Scientist: The target is a heavy-metal-associated domain-containing protein from Methylobacillus, possibly just one domain of it: MSYLHTNQVLMETKSMYVFKVNDISCNHCVQSITQAALEVDNNAKVNVDISSKTVSIESNADQALFREAITEAGYTPEQ

The starting binder is: DSEELIHIIRRLLVRAYRRNRRDFRRAGISFREIRRFFRRYSHSPDAEEIRRAFRRFVRRFIRRARRIRRLRRALLRLLALAN

Here is the predicted structure of the unmutated complex.
Amino acid sequence: MSYLHTNQVLMETKSMYVFKVNDISCNHCVQSITQAALEVDNNAKVNVDISSKTVSIESNADQALFREAITEAGYTPEQ
Amino acid sequence: DSEELIHIIRRLLVRAYRRNRRDFRRAGISFREIRRFFRRYSHSPDAEEIRRAFRRFVRRFIRRARRIRRLRRALLRLLALAN
């Protein structure tokens, strides 16, 4: 016999991280940065805006991991 | 075009660094120095300027790596690929 109890659904809250990366210049940069972010979290939602030089990442993973990944790809995110 | 060139040389140099981290450090070459080059040239519209600057940059690394034969050979190959 199962007992009744209310399971509170833990909402998975994704964080939105925004990095300014001034050395973004082209669509190839978008691909490189997106791949670097997906290596951190394969389910991350990544947007790279060339005109504003902004990388937006929606993920549960730690922001520092994304900053490191962008840096390791050869770009310089602002502090 | 200049944007494609910057992307190609960034990929090549970053890959060389990642494969040879210890040798780059022994030569006193930091990854920050490499990133600074790309920060400076990523918006240049002049592919010939970028190519000349990249060759000078890599030649400086070759001189600093003169006692590290494996690294010097990798950098010479990189220089040849850039032109």
């Amino acid at each position: 016999m199962s007992y009744l109890h209310t399971n509170q659904v833990l909402m998975e809250t994704k964080s939105m991280y925004v990095f300014k990366v001034n050395d973004i210049s082209c669509n190839h940069c978008v691909q490189s940065i997106t791949q670097a972010a997906l290596e951190v979290d394969n389910n991350a939602k990544v947007n790279v805006d060339i005109s504003s030089k902004t990388v937006s990442i929606e993920s549960n993973a730690d922001q520092a991991l994304f900053r490191e990944a962008i840096t390791e790809a050869g770009y310089t995110p602002e502090q | 075009d200049s944007e494609e060139l910057i992307h190609i040389i960034r990929r090549l140099l970053v890959r060389a660094y990642r494969r040879n981290r210890r040798d780059f450090r022994r030569a006193g070459i930091s990854f920050r120095e490499i990133r600074r080059f790309f920060r400076r040239y990523s918006h240049s519209p002049d592919a010939e300027e970028i190519r000349r600057a990249f060759r000078r940059f890599v030649r400086r690394f070759i001189r600093r790596a003169r006692r590290i034969r494996r690294l010097r050979r990798a950098l010479l190959r990189l220089l040849a690929l850039a032109n």

Where do they meet?

Colleague: The binder's first two helices face target loop residues N22 to C26 and G74 to T76, helical residues H28, C29, S32 and T71 to A73, and strand residue K53. Every structure and binding effect here is computed, not measured. Each mutant is compared with the parent, the best design so far.

Scientist: Is there any binding penalty from R10Y+R39K?

Colleague: Yes, a large predicted one. In helix 1, R10 forms a salt bridge with target D23, hydrogen-bonds to the D23 and G74 backbones and lies against Y75. In helix 2, R39 touches target T76. The mutant has no reliable placement. Tyrosine cannot supply that salt bridge, though R39K may contribute too.

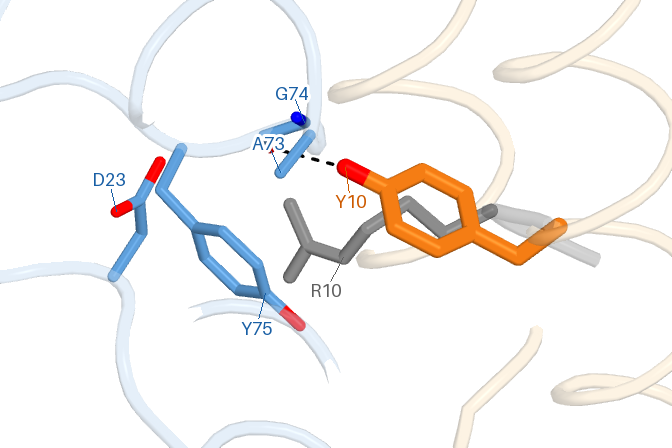
R10Y near target D23, G74 and Y75, with the old side chain gray, the new one orange and target residues blue. Here and below, any dashes link polar atoms that lie close in one sampled model; the text goes by what most predictions agree on, which may be fewer bonds.

Scientist: After R10N+H43M, how well does the binder bind?

Colleague: Far less well, by prediction, and its position becomes uncertain. Asparagine is probably too short and neutral to replace R10. Methionine also lacks the polar ring of H43, a loop residue that hydrogen-bonds to the target's N22 backbone and touches K53. Either loss could matter.

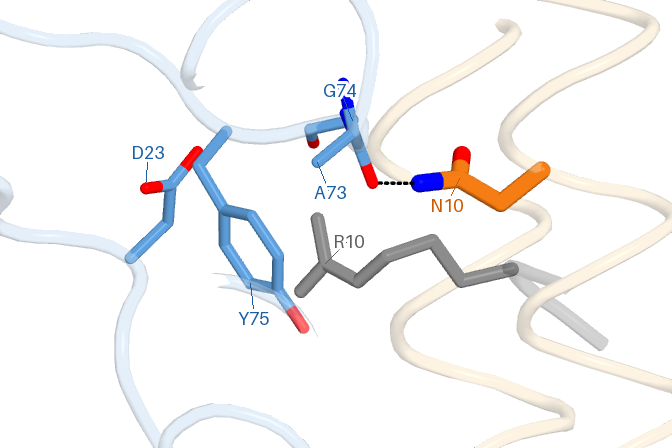
R10N beside target D23, G74 and Y75.

Scientist: Does the R11Q mutant hold on to the target more tightly?

Colleague: Yes, by prediction, so it becomes the parent. R11 in helix 1 has no persistent target contact, and glutamine only grazes target S32. Trimming the binder's abundant positive charge might help, but the contacts explain little.

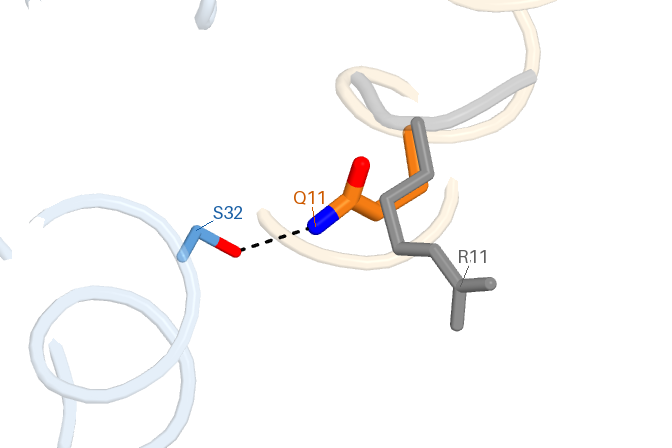
R11Q and target S32.

Scientist: Does R35H+F38N+S42N, all in helix 2, cost any binding?

Colleague: A great deal, in the prediction. R35 lies across target T71 and G74 and hydrogen-bonds to T76, F38 brushes D23 and G74, and S42 rests on D23. No dependable pose remains. Histidine may lack arginine's reach, but the three effects cannot be separated.

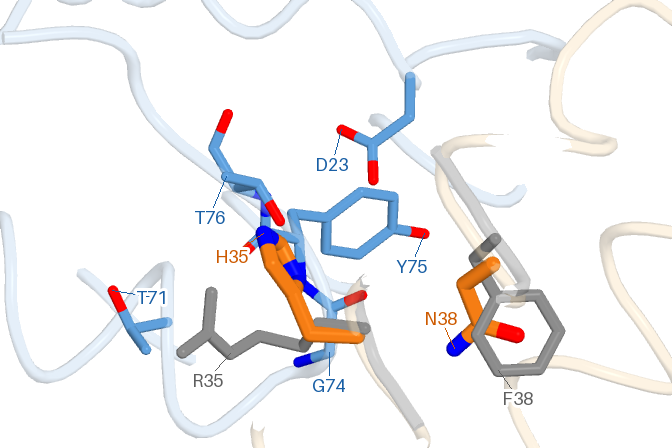
R35H and F38N overlaid on the parent's pose, near target D23, T71, G74 and T76.

Scientist: How does the binder fare with H7A?

Colleague: It is predicted to bind less well. Both histidine and alanine at this helix 1 position touch target H28, but a methyl group offers less surface than a ring, which may explain the drop.

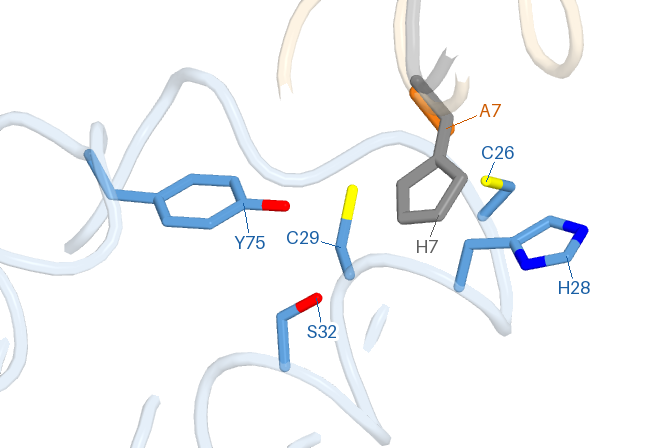
H7A near target C26, H28 and C29.

Scientist: Does E3T+H7L give a tighter grip?

Colleague: Seemingly not; the modelled grip loosens sharply, with no trustworthy docking. In the parent's helix 1, E3 meets target C26 and H7 meets H28. Leucine may be a poor stand-in for a flat, polar ring, though threonine could share the blame.

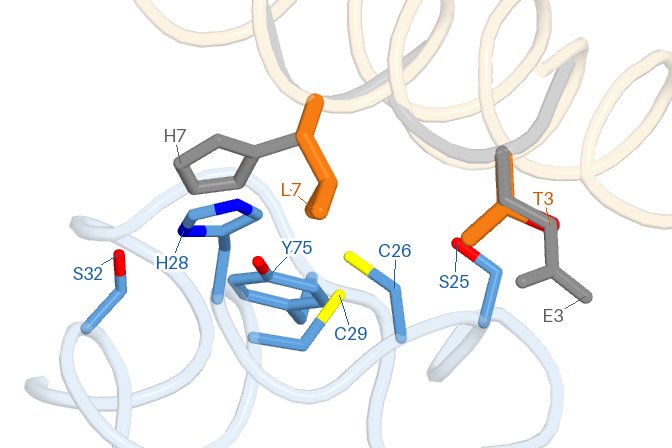
H7L and E3T overlaid on the parent's pose, near target S25, C26 and H28.

Scientist: Any penalty from R35E?

Colleague: Yes, a heavy predicted one, and this time from position 35 alone. Arginine spans target T71, G74 and T76, whereas the glutamate mutant finds no settled position. The shorter, negative side chain presumably cannot donate the hydrogen bond to T76, and may be repelled by target E72.

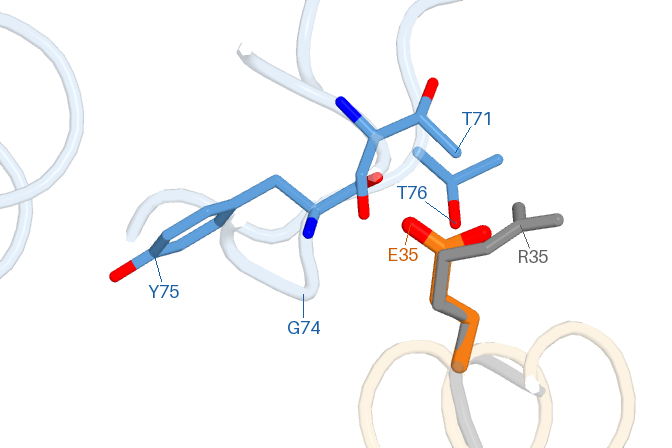
R35E overlaid on the parent's pose, beside target T71, G74 and T76.

Scientist: What is binding like after R21K+R35Y+F38H?

Colleague: It is expected to be much weaker, with the pose unresolved. In this parent, R21 of helix 1 only skims target E72, and F38 skims D23 and G74. R35 has the most to lose, and a rigid tyrosine may not follow its path to target T76, though that is not isolated here.

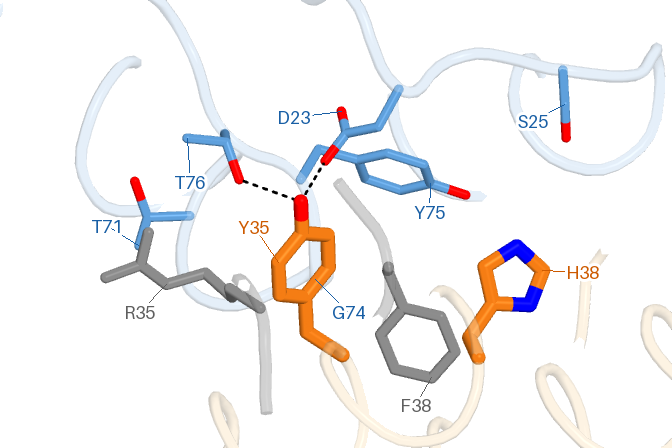
R35Y and F38H near target D23, T71, G74 and T76.

Scientist: Does the E3A+R32E mutant hold on more tightly?

Colleague: Yes, it is predicted to, and it is the new parent. Position 3 shifts from target C26 to S25, while binder H43 loses a contact with S25. Position 32, in helix 2, stays clear of the target either way. A small residue may suit that target loop, or the charge changes may help the binder itself.

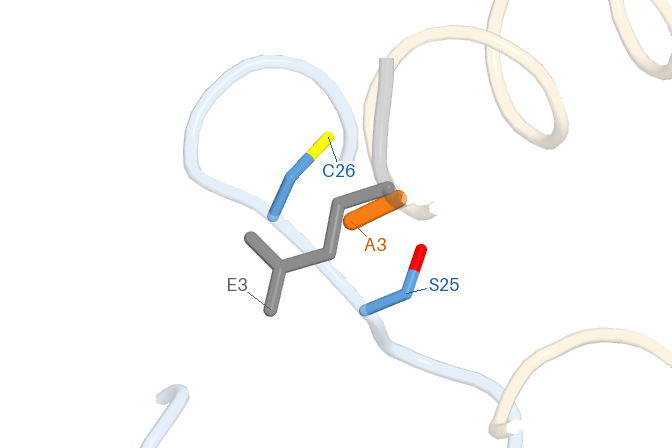
E3A beside target S25 and C26.

Scientist: Is there a price for A3R+E4D+R35K?

Colleague: Yes, a computed penalty. R3 still touches target S25, and D4 brushes C26 as well as the H28 that E4 brushed. K35 keeps target G74 but loses T71 and the hydrogen bond to T76. That loss plausibly outweighs two gains, binder R21's salt bridge to target E72 and binder H43's contact with S25.

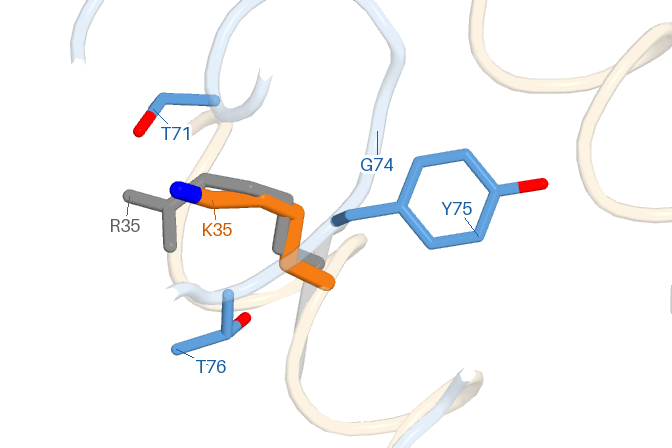
R35K near target T71, G74 and T76.

Scientist: How well does I6S+H7L+H43L bind?

Colleague: Far worse than the parent, as modelled, and it cannot be placed with confidence. I6 in helix 1 just reaches target S25, H7 sits against C26 and H28, and H43 bonds to the N22 backbone. Leucine side chains cannot hydrogen-bond, so either histidine may be missed.

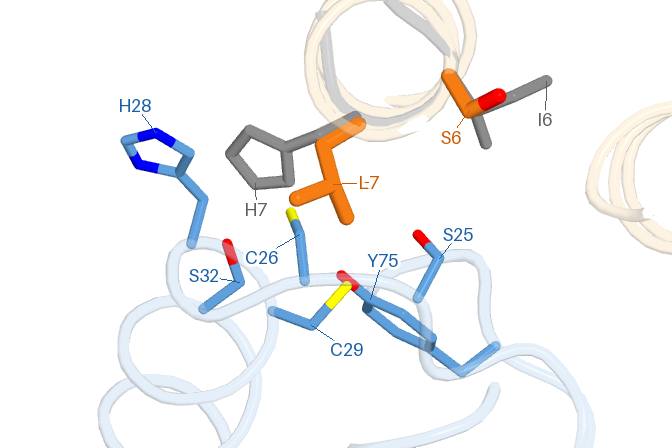
H7L and I6S overlaid on the parent's pose, near target S25, C26 and H28.

Scientist: Does S42A tighten the hold?

Colleague: Seemingly yes, in the prediction, and it becomes the parent. Alanine rests on target D23 as serine does. Elsewhere, binder R21 gains the salt bridge to target E72, F38 settles onto G74 and R39 reaches D23. Alanine is small and favors helices, so it may help helix 2 seat closely.

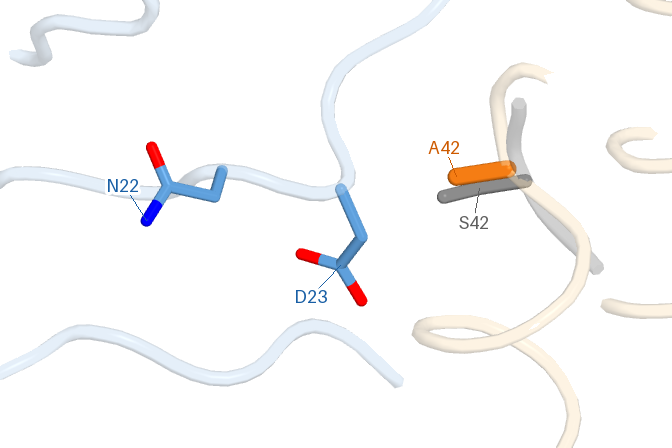
S42A beside target N22 and D23.

Scientist: Does binding suffer with I6S+R21Y+A42K?

Colleague: Severely, by prediction, leaving no clear binding mode. Tyrosine cannot keep R21's salt bridge to target E72, and serine shortens the side chain near target S25. Lysine might seem a partner for target D23, but may be too bulky where alanine fits. Any of these could contribute.

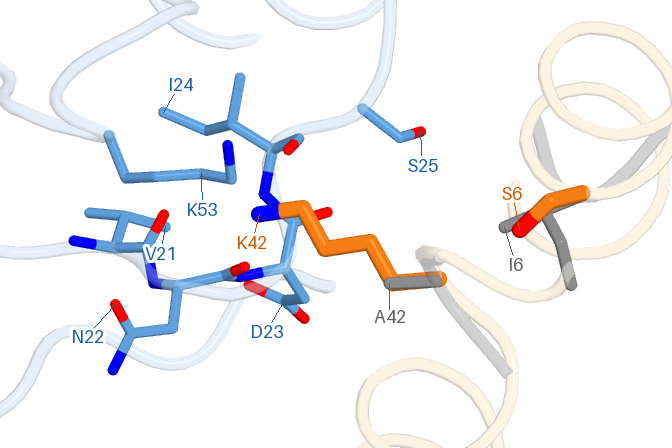
A42K and I6S overlaid on the parent's pose, near target D23, S25 and K53.

Scientist: Where does R35Q+A42R+H43V leave binding?

Colleague: Much weaker in the prediction, with no credible pose. Glutamine lacks R35's charge and reach toward target T76, and arginine may crowd D23. Valine removes the histidine that meets target N22, S25 and K53. All three positions touch the target, so none can be singled out.

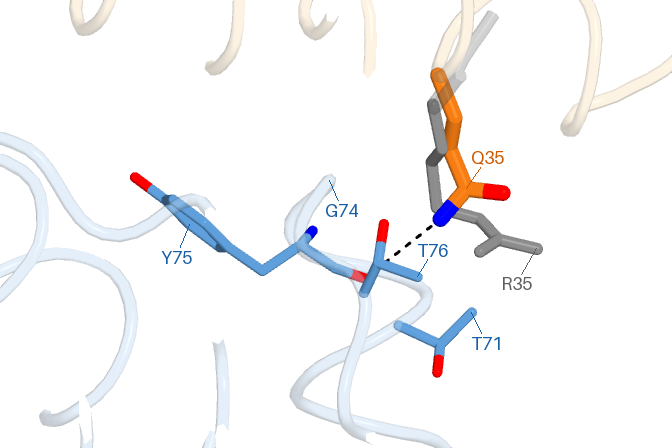
R35Q near target T71, G74 and T76.

Scientist: Does A3D+Q11N+R35A cling more tightly?

Colleague: Seemingly not; its predicted grip is far looser and its placement doubtful. Aspartate puts a charge where A3 meets target S25, and asparagine shortens a residue that hardly reaches S32. I suspect R35A most, since a methyl group cannot span target T71 to T76.

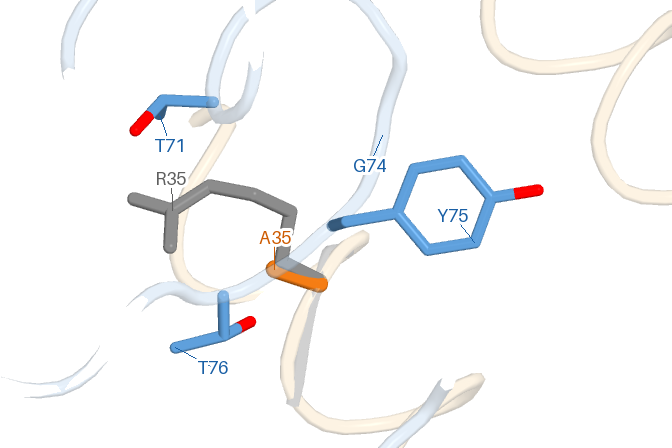
R35A near target T71, G74 and T76.

Scientist: Any binding penalty from S2A+F31L+F38L?

Colleague: None; it's a predicted bonus, and this becomes the parent. Position 2 stays off the target. In helix 2, L31 keeps target E72 but loses G74, and L38 only grazes G74. Meanwhile binder V14 gains contact with target A73, and R18 with E72. Smaller hydrophobic residues may let helix 1 approach, though no substitution is isolated.

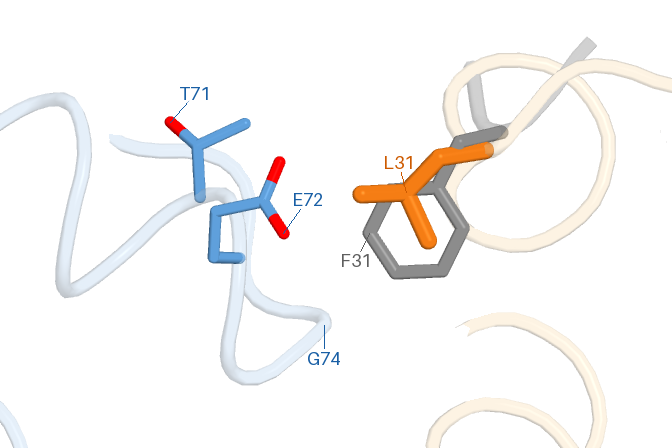
F31L beside target T71, E72 and G74.

Scientist: After I8A+F24S+R77G, how well does it bind?

Colleague: Better than before, as computed, so these are kept. Positions 8 and 24 in helix 1 and 77 in helix 4 make no lasting target contact before or after, and binder R18 loses its contact with target E72. The contacts do not explain the gain.

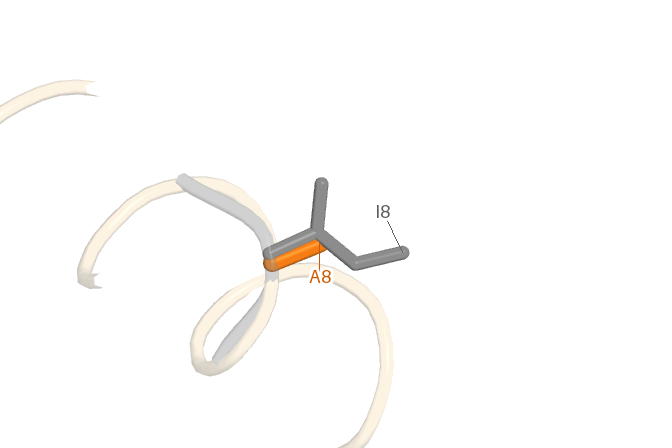
I8A, with no target residue close enough to be drawn.

Scientist: Which design is best overall?

Colleague: That one, carrying S2A+E3A+I8A+R11Q+F24S+F31L+R32E+F38L+S42A+R77G. It is predicted to bind far better than the start, with a confidently modelled interface: DAAELIHAIRQLLVRAYRRNRRDSRRAGISLEEIRRFLRRYAHSPDAEEIRRAFRRFVRRFIRRARRIRRLRRALLGLLALAN

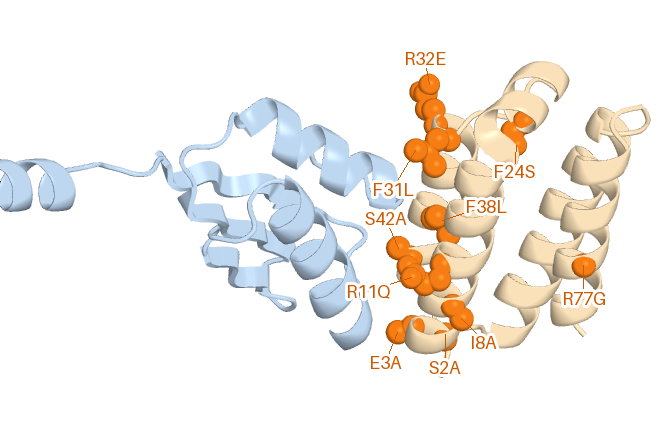
The final complex, with the target pale blue, the binder pale orange and side chains that differ from the start as orange spheres.

Scientist: So what does this target want from a binder?

Colleague: The predictions favor arginines along its loops. Binder R10 pairs with target D23 and hydrogen-bonds to the D23 and G74 backbones and to Y75. R35 spans target T71, G74 and T76, R39 meets D23 and T76, and R21 pairs with E72. Histidines are favored at binder position 7, against target C26 and H28, and at 43, against N22, S25 and K53. Only R35 and H7 among these are replaced singly, so the case for the others is less direct.

Around them, the predictions favor modest nonpolar side chains: binder A42 on target D23, A3 on S25, V14 on A73 and L31 on E72. They argue against replacing R35, above all with an acid, and against shrinking H7. More tentatively, they disfavor removing R10 or H43, or adding bulk at position 42.